# Swapping residues in a nanobody against a JAB domain protein

The target was a JAB domain-containing protein, possibly a single domain of a larger chain.

Target sequence: MKLIDTPIKLNFLKLITRLSLLNNCEICGLGVKNSLFFLKNIAPDKKTGFLVDPIDYFGIFNKSKIDFCFHSHPEGSCNPSSMDIEMSQNALIDFLIFSVRDKKFSLYNPVREETIYFSI

Starting nanobody (VHH): DVQLVESGGGLVHPGGSLRLSCAASGRTSSIMAMGWFRQAPGKDREFVAAIDWSDGSTYYADSVQGRFTISRDNDKNSVYLQMNSLKPEDTAVYYCAALLPRRLGGRYGPQLYWGRGTQVTVSS

A model of the two together, with the target as the first chain:
Amino acid sequence: MKLIDTPIKLNFLKLITRLSLLNNCEICGLGVKNSLFFLKNIAPDKKTGFLVDPIDYFGIFNKSKIDFCFHSHPEGSCNPSSMDIEMSQNALIDFLIFSVRDKKFSLYNPVREETIYFSI
Amino acid sequence: DVQLVESGGGLVHPGGSLRLSCAASGRTSSIMAMGWFRQAPGKDREFVAAIDWSDGSTYYADSVQGRFTISRDNDKNSVYLQMNSLKPEDTAVYYCAALLPRRLGGRYGPQLYWGRGTQVTVSS
């Protein structure tokens, strides 16, 4: 039995897990209050990264504060990469990362510069 | 990398107008979008407006909708913010931002780049 140390809802974690396992590419999106927004990954190489259309990225900022950004790593661990840390720090948004390989999550907090790890 | 230089800030009375400009240089061919954020003393930096670099679609925070207009000049790699009907609550440092793809450590992702900011003060 694994404990979740963050206020991220279990049903969000379950949905991210399910959709990540159905894809061989990185999935990505945003958590905003009580909603998940799955966004189309438009990266040239979707196995080692993600990009999102600016309309999707900025369209959500109009409505409410972003609680976290999430994405999956199809073939690697959930350790935040150098790029993940930079994106998180520049946006001041927590990054939730799911490893398809390991079925584990990490949550990077850019203010504390800390990562927690968990499973469901 | 991109460099972003803001200009056009200043002091105005309530109800007044200002036009901010931001010029981008460096790796500008990869710009996906440009926009504006602002930060008032003691508050978090907040989104103001953005414009998609490919199709010109615009996005505004609710607090500025109808008063501010973002526009672009792709030939000059510049973005502009026309601010009308200014209120004391609009007082902040305004930061230009650009969204570009970046690769670091073999991974690919979107990165925001920031200018140094320009002060806007709305006061009697």
């Amino acid at each position: 039995m694994k404990l979740i140390d963050t206020p991220i809802k279990l049903n969000f974690l379950k949905l991210i897990t399910r959709l990540s396992l159905l894809n061989n590419c990185e999935i990505c999106g945003l958590g905003v209050k009580n909603s998940l927004f799955f966004l189309k990954n438009i990266a040239p190489d979707k196995k080692t990264g993600f990009l999102v259309d600016p309309i999707d990225y900025f369209g959500i900022f109009n409505k409410s504060k972003i609680d976290f950004c999430f994405h999956s790593h199809p073939e690697g661990s959930c350790n935040p990469s150098s790029m993940d840390i930079e994106m998180s720090q520049n946006a001041l948004i927590d990054f939730l990362i799911f490893s398809v390989r390991d079925k584990k999550f990490s949550l990077y907090n850019p203010v504390r510069e800390e990562t927690i790890y968990f499973s469901i | 990398d991109v460099q972003l230089v803001e200009s056009g800030g200043g002091l105005v009375h309530p109800g007044g107008s200002l036009r901010l400009s931001c010029a981008a240089s460096g790796r500008t061919s990869s710009i996906m979008a440009m926009g504006w954020f602002r930060q008032a003393p003691g508050k978090d930096r907040e989104f103001v407006a953005a414009i998609d670099w490919s199709d010109g679609s615009t996005y505004y925070a609710d607090s500025v909708q109808g008063r501010f207009t973002i526009s672009r000049d792709n030939d000059k790699n510049s973005v502009y913010l026309q601010m009308n009907s200014l209120k004391p609550e609009d007082t902040a440092v305004y930061y230009c931002a650009a969204l570009l793809p970046r690769r670091l450590g073999g991974r690919y992702g979107p990165q925001l780049y920031w200018g140094r900011g320009t002060q806007v003060t709305v006061s009697s």

The site on the target comprised a loop around Thr48 to Val52, a largely hydrophobic helix bearing Pro54, Tyr57 and Phe58, and a more polar helix starting at Ser82. The nanobody covered it with CDR3, helped by framework residues and the other CDRs. Numbering is sequential along each chain and follows no antibody scheme.

All structures and binding effects were computed, and none was tested experimentally. A script chose the swaps and applied them to the incumbent, meaning the best design so far.

## 1. Arg107→Ser

The binder was altered at CDR3's Arg107, which had formed a salt bridge with target Glu26, hydrogen-bonded to His73 and touched Thr48 and Ser81. With serine there, its predicted grip stayed about the same, and the starting design remained the incumbent.

Ser107 rested against target Met83 instead. The arginine's polar network was apparently worth less than it looked, perhaps because forming it meant giving up water.

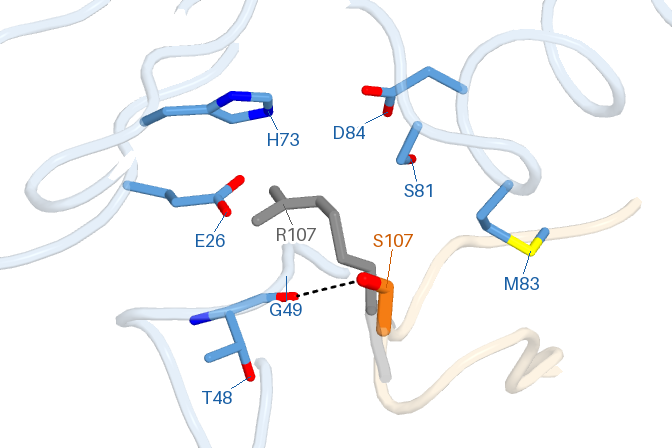
Arg107→Ser, with the old side chain in gray, the new one in orange and target residues including Glu26, His73 and Met83 in blue. The close-ups each come from a single predicted structure, whose polar contacts are dashed; the text follows the consensus of the predictions, so the two can differ.

## 2. Leu104→Phe/Tyr108→Met

In CDR3, Leu104 had touched target Ser82, Met83 and Glu86, while Tyr108 had lain against Ala43, Pro44, Gly49 and Leu51, its backbone hydrogen-bonded to those of Thr48 and Phe50. Under the two swaps, predicted affinity went up, and this mutant became the incumbent.

Phe104 kept Ser82 and Met83, and Met108 kept Leu51 and the backbone bonds. Binder Pro110 gained target Tyr57, while Arg107 left Ser81. A flexible methionine may have let the loop settle better, but neither swap could be credited alone.

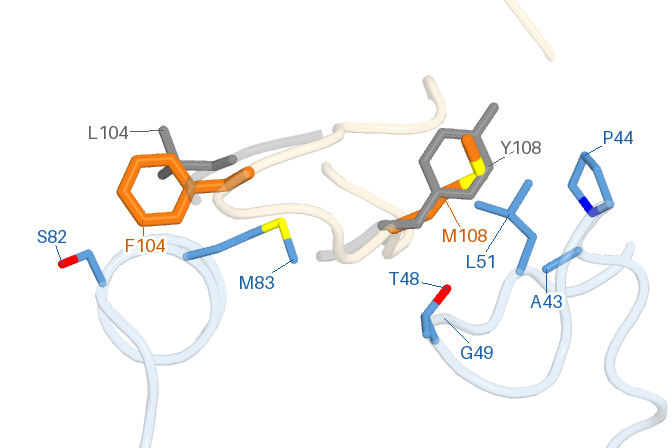
Leu104→Phe/Tyr108→Met beside target Pro44, Thr48, Leu51, Ser82 and Met83.

## 3. Phe104→Gly/Met108→Pro

The incumbent's Phe104 had leaned on target Ser82 and Met83, and its Met108 had paired with the backbone of Thr48 and Phe50. The predicted outcome of swapping both was a large loss of engagement, and the mutant was dropped.

No reliable bound arrangement emerged. Proline lacks a backbone NH and could have broken the pairing, while glycine could have cost packing and loosened the loop.

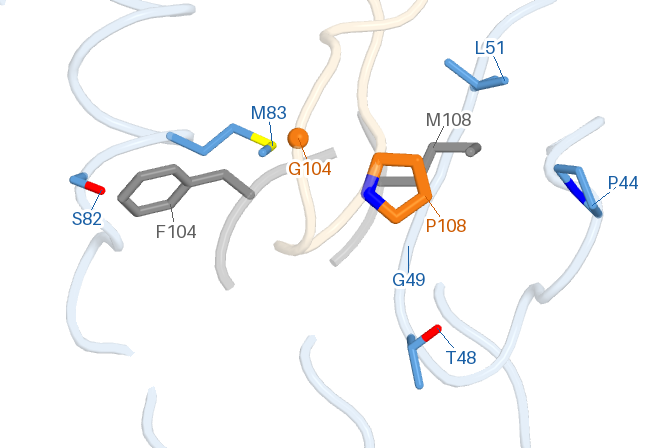
Phe104→Gly/Met108→Pro near target Thr48, Leu51, Ser82 and Met83.

## 4. Leu99→Tyr

Tyrosine replaced CDR3's Leu99, which had nestled against target Pro54, Tyr57 and Phe58. The binder's modelled grip was thereby loosened, so leucine stayed.

Tyr99 kept those neighbours and added a hydrogen bond to the backbone of target Val52. Binder Met108 reached Pro44, but Pro110 lost Tyr57. The larger ring may have crowded the patch enough to outweigh its new bond.

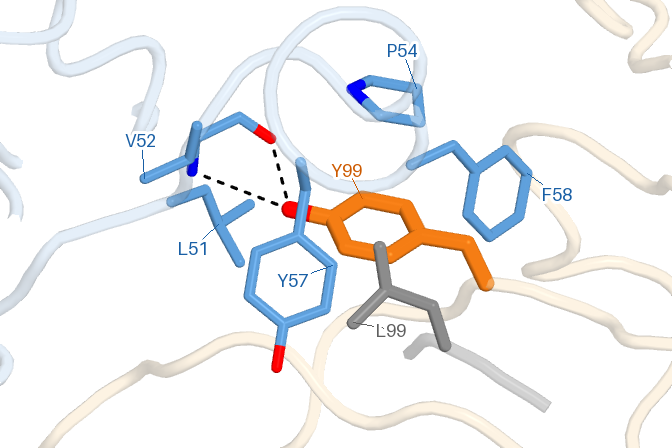
Leu99→Tyr among target Val52, Pro54, Tyr57 and Phe58.

## 5. Phe104→Gly/Met108→Ser

This mutant removed the binder's ring from target Ser82 and Met83 and shortened the side chain lying on Leu51. Under these swaps, computed affinity fell sharply, and the incumbent stood.

The binder could not be placed with confidence. Serine retains its backbone NH, so proline's peculiarities could not explain this loss. Reduced packing or a floppier loop seemed plausible, though the two swaps could not be separated.

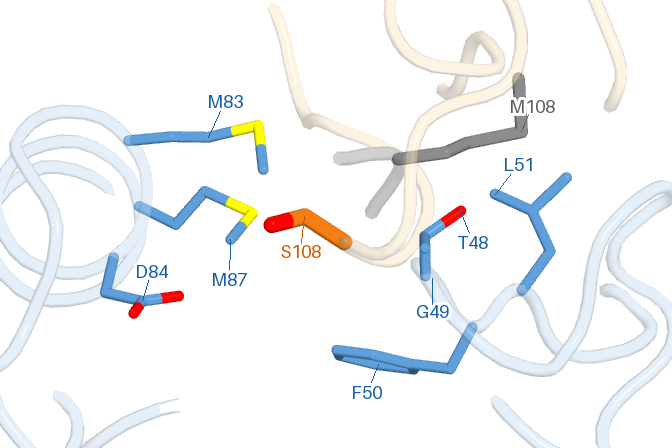
Met108→Ser, laid onto the earlier design's pose, with target Thr48, Phe50, Leu51 and Met83.

## 6. Asp52→Gly

CDR2's Asp52 had touched target Pro54 and sat close to the like-charged Asp53. The predicted outcome of glycine for engagement was essentially no change, and the swap was not kept.

Gly52 only grazed target Ile55, and binder Met108 picked up Pro44. Either the repulsion had been mild, or relieving it roughly paid for the lost packing.

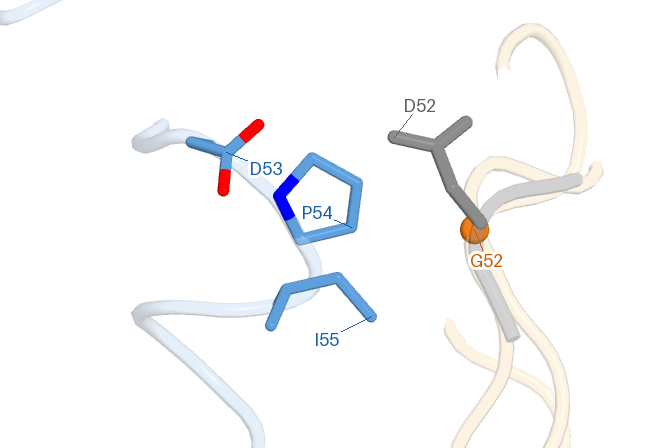
Asp52→Gly opposite target Asp53, Pro54 and Ile55.

## 7. Pro101→Gln/Pro110→Leu

The binder was altered at both CDR3 prolines: Pro101 had touched target Leu51, and Pro110 had fitted against Phe50, Leu51 and Tyr57. Its predicted grip was greatly loosened, and both prolines stayed.

There was no trustworthy complex to inspect. Proline supplies a compact nonpolar surface and restrains the backbone, and either role might have mattered at either position.

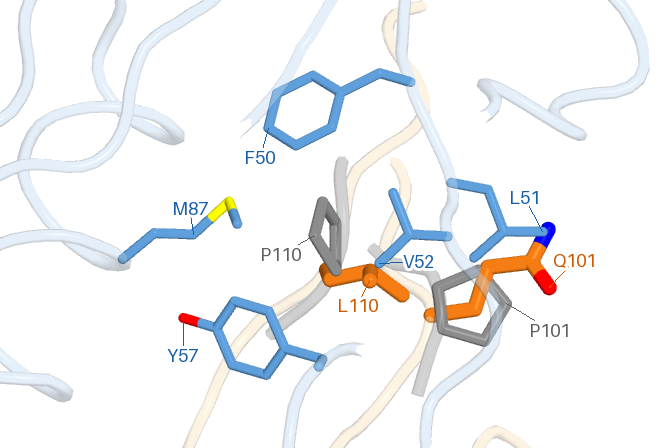
Pro101→Gln/Pro110→Leu with target Phe50, Leu51 and Tyr57.

## 8. Leu112→Asn

Leu112, late in CDR3, had rested on the rings of target Tyr57 and Phe58. Under the asparagine swap, expected affinity went far down, so leucine was retained.

The bound position became uncertain. Asparagine is not much smaller than leucine, which pointed to polarity: an amide buried against aromatic rings would probably shed water without finding good replacement partners.

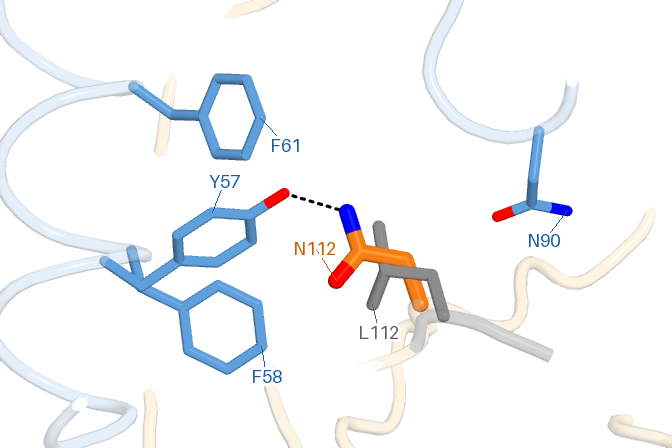
Leu112→Asn next to target Tyr57, Phe58, Phe61 and Asn90.

## 9. Ser30→Asn

CDR1's Ser30 had made no lasting contact with the target. The computed outcome of asparagine there was no real change in engagement, and the incumbent carried on.

Asn30 found no steady partner either, as seemed natural for a position off the interface. Elsewhere, binder Met108 gained target Pro44, and Met32 lost Pro54.

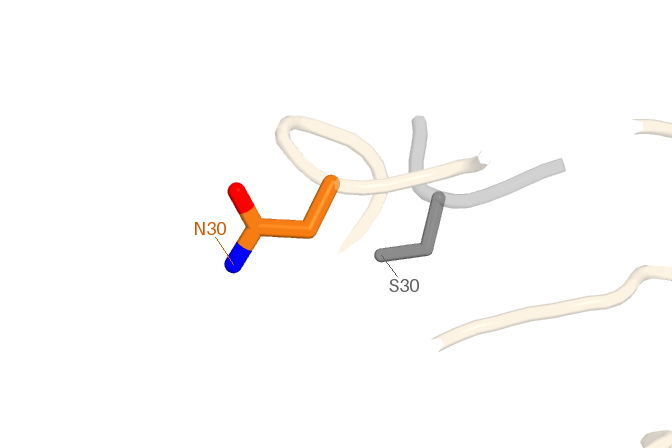
Ser30→Asn, with no target residue near enough to be drawn.

## 10. Met108→Lys

Lysine replaced binder Met108, which had covered target Leu51 and bonded through its backbone to Thr48 and Phe50. The predicted grip weakened drastically, and methionine stayed.

Modelling gave no dependable pose. Lysine can make the same backbone bonds, so the side chain was the likely cause. Tyrosine and methionine had both offered Leu51 an uncharged surface, whereas lysine brought a charge that would be costly to bury.

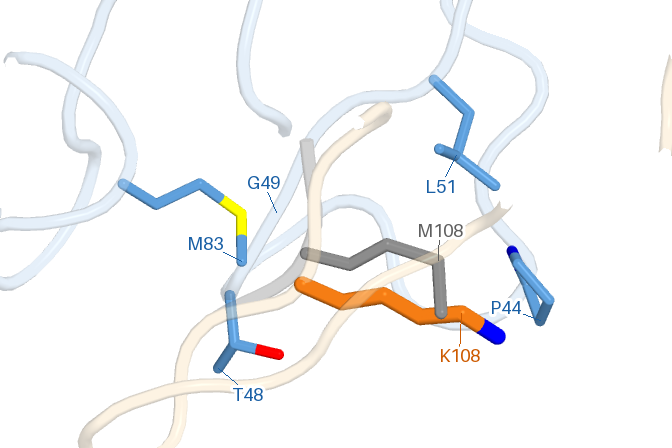
Met108→Lys alongside target Pro44, Thr48, Gly49 and Leu51.

## 11. Arg107→Leu

The incumbent's Arg107 had paired with target Glu26, hydrogen-bonded to His73 and touched Thr48. Under the leucine swap, modelled affinity dropped steeply, and arginine was kept.

No convincing placement was found. Losing the salt bridge could hardly be the whole reason, since serine had been tolerated, albeit in the starting design. More likely, a branched hydrophobic group suited this polar corner poorly.

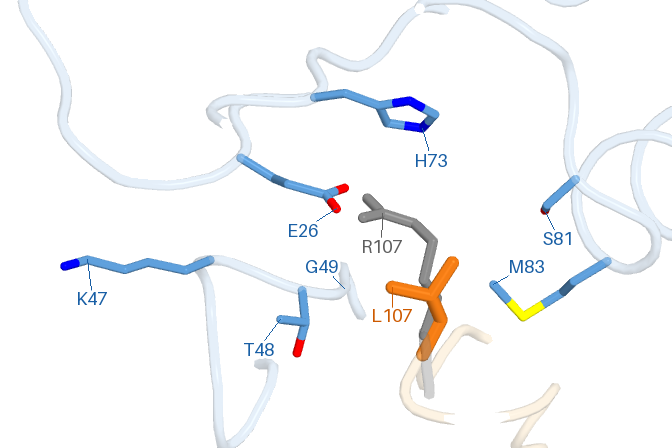
Arg107→Leu near target Glu26, Thr48, His73 and Ser81.

## 12. Phe104→Gly/Leu112→Tyr

Binder Phe104 had contacted target Ser82 and Met83, and Leu112 had contacted Tyr57 and Phe58. The predicted outcome of this pair of swaps was a heavy loss of engagement, and neither was adopted.

The complex was too uncertain to read. Tyrosine may have been too bulky at 112, but glycine at 104 had also featured in earlier large losses, so the blame remained unassigned.

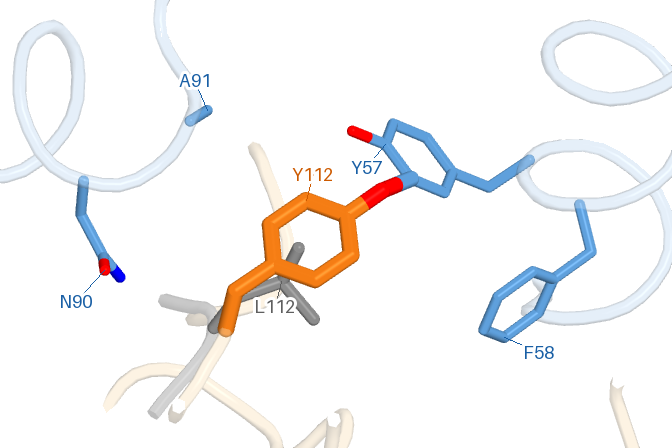
Leu112→Tyr with target Tyr57, Phe58, Asn90 and Ala91.

## 13. Phe104→Val

The binder was altered by putting valine in place of Phe104, whose ring had lain on target Ser82 and Met83. Its expected grip was kept much as it was, and the incumbent did not change.

Val104 touched the same residues, suggesting that the aromatic ring offered little beyond what a small aliphatic group could supply.

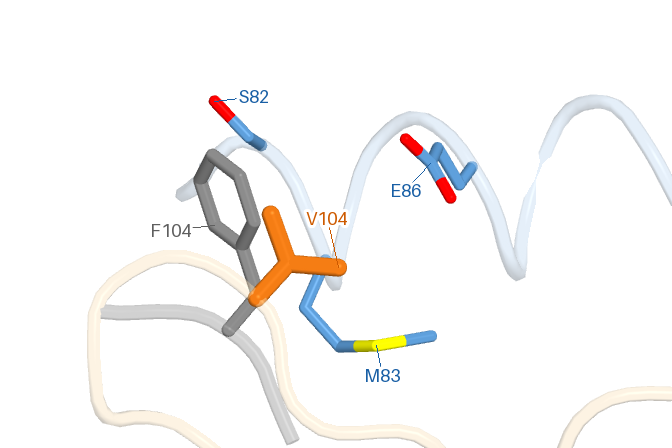
Phe104→Val beside target Ser82, Met83 and Glu86.

## 14. Phe104→Tyr/Leu112→Tyr

Tyrosines replaced binder Phe104, on target Ser82 and Met83, and Leu112, on Tyr57 and Phe58. Under these swaps, predicted affinity went down a long way, and the mutant was discarded.

Again the pose was unresolved. Tyr112 had now fared badly with both a drastic and a conservative swap at 104, making crowding at 112 the leading suspect, although it was never tested alone.

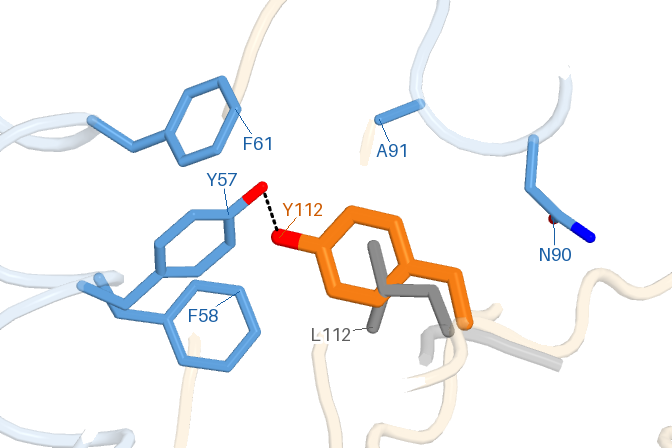
Leu112→Tyr among target Tyr57, Phe58, Phe61 and Asn90.

## 15. Phe104→Glu

Binder Phe104 had sat against target Ser82 and Met83 without hydrogen-bonding to either. The predicted outcome of glutamate for engagement was a large improvement, and this mutant became the incumbent.

Glu104 touched Ser82 and hydrogen-bonded to both its side chain and its backbone. The start of a helix exposes backbone NH groups and favors negative charge, so the carboxylate probably capped it as leucine, phenylalanine and valine could not.

Binder Asp44 also gained target Leu92, and Tyr59 gained Pro54 as Met32 lost it. Binder Asp52 no longer sat close to target Asp53, though mutant 6 suggested that this mattered little.

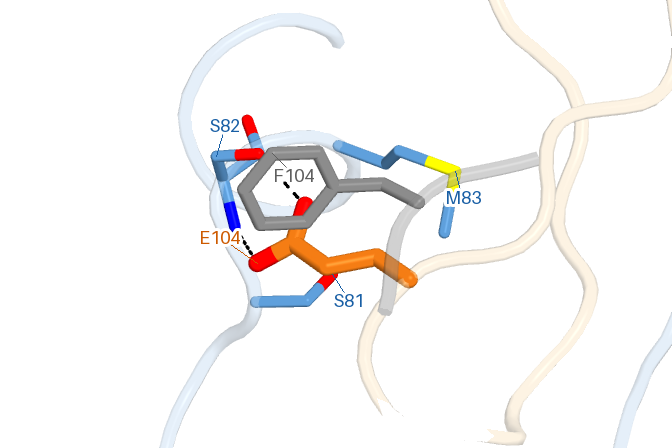
Phe104→Glu at target Ser81, Ser82 and Met83.

## 16. Gly106→Thr/Pro110→Ser

The binder was altered at Gly106, which had just brushed target Thr48, and Pro110, which had pressed against Phe50, Leu51 and Tyr57. Its computed grip was thereby much loosened, and neither swap was carried forward.

Thr106 made a backbone hydrogen bond to target Thr48, Ser110 bonded to the backbone of Val52, and binder Arg102 gained a salt bridge with Glu86. However, the proline's packing vanished, Glu104 lost its bond to the Ser82 backbone, and the shifts elsewhere seen in mutant 15 reversed. The new polar contacts apparently could not repay those losses, whichever swap caused them.

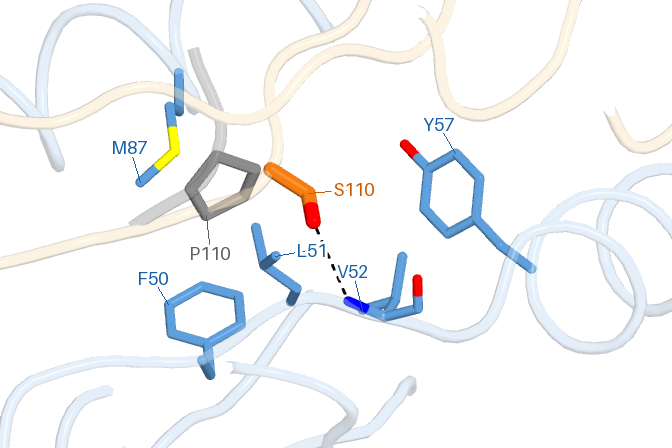
Pro110→Ser near target Phe50, Leu51, Val52 and Tyr57.

## What this target wants from a binder

The best design was mutant 15, which differed from the start by Leu104→Glu/Tyr108→Met and was predicted to bind far better.

Final sequence: DVQLVESGGGLVHPGGSLRLSCAASGRTSSIMAMGWFRQAPGKDREFVAAIDWSDGSTYYADSVQGRFTISRDNDKNSVYLQMNSLKPEDTAVYYCAALLPRREGGRMGPQLYWGRGTQVTVSS

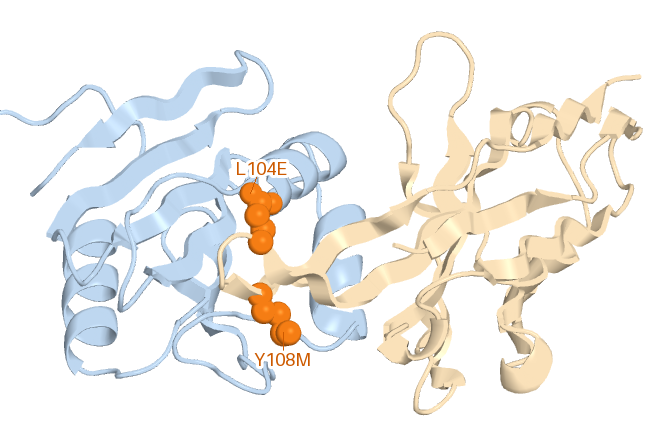
The whole final complex, with the target in pale blue, the binder in pale orange and the side chains from Leu104→Glu/Tyr108→Met as orange spheres.

The predictions favored compact nonpolar side chains against target Tyr57 and Phe58, specifically binder Leu99 and Leu112, alongside the untested framework residues Phe37 and Phe47. Along the target loop, they favored an uncharged residue such as methionine at binder position 108, covering Leu51 and pairing with the backbone of Thr48 and Phe50. They also favored keeping binder Pro101 and Pro110, although these were changed only in double mutants.

The clearest predicted gain came from glutamate at binder position 104, hydrogen-bonded to target Ser82 at the start of its helix. Binder position 107 accepted polar arginine or serine, and positions 30 and 52 were indifferent to the swaps tried.

The predictions argued against lysine at 108, leucine at 107, asparagine at 112, and tyrosine at 99 and probably 112. Extra hydrogen bonds were favored where the target was polar, but did not pay when they came at the expense of packing around target Leu51 and Tyr57.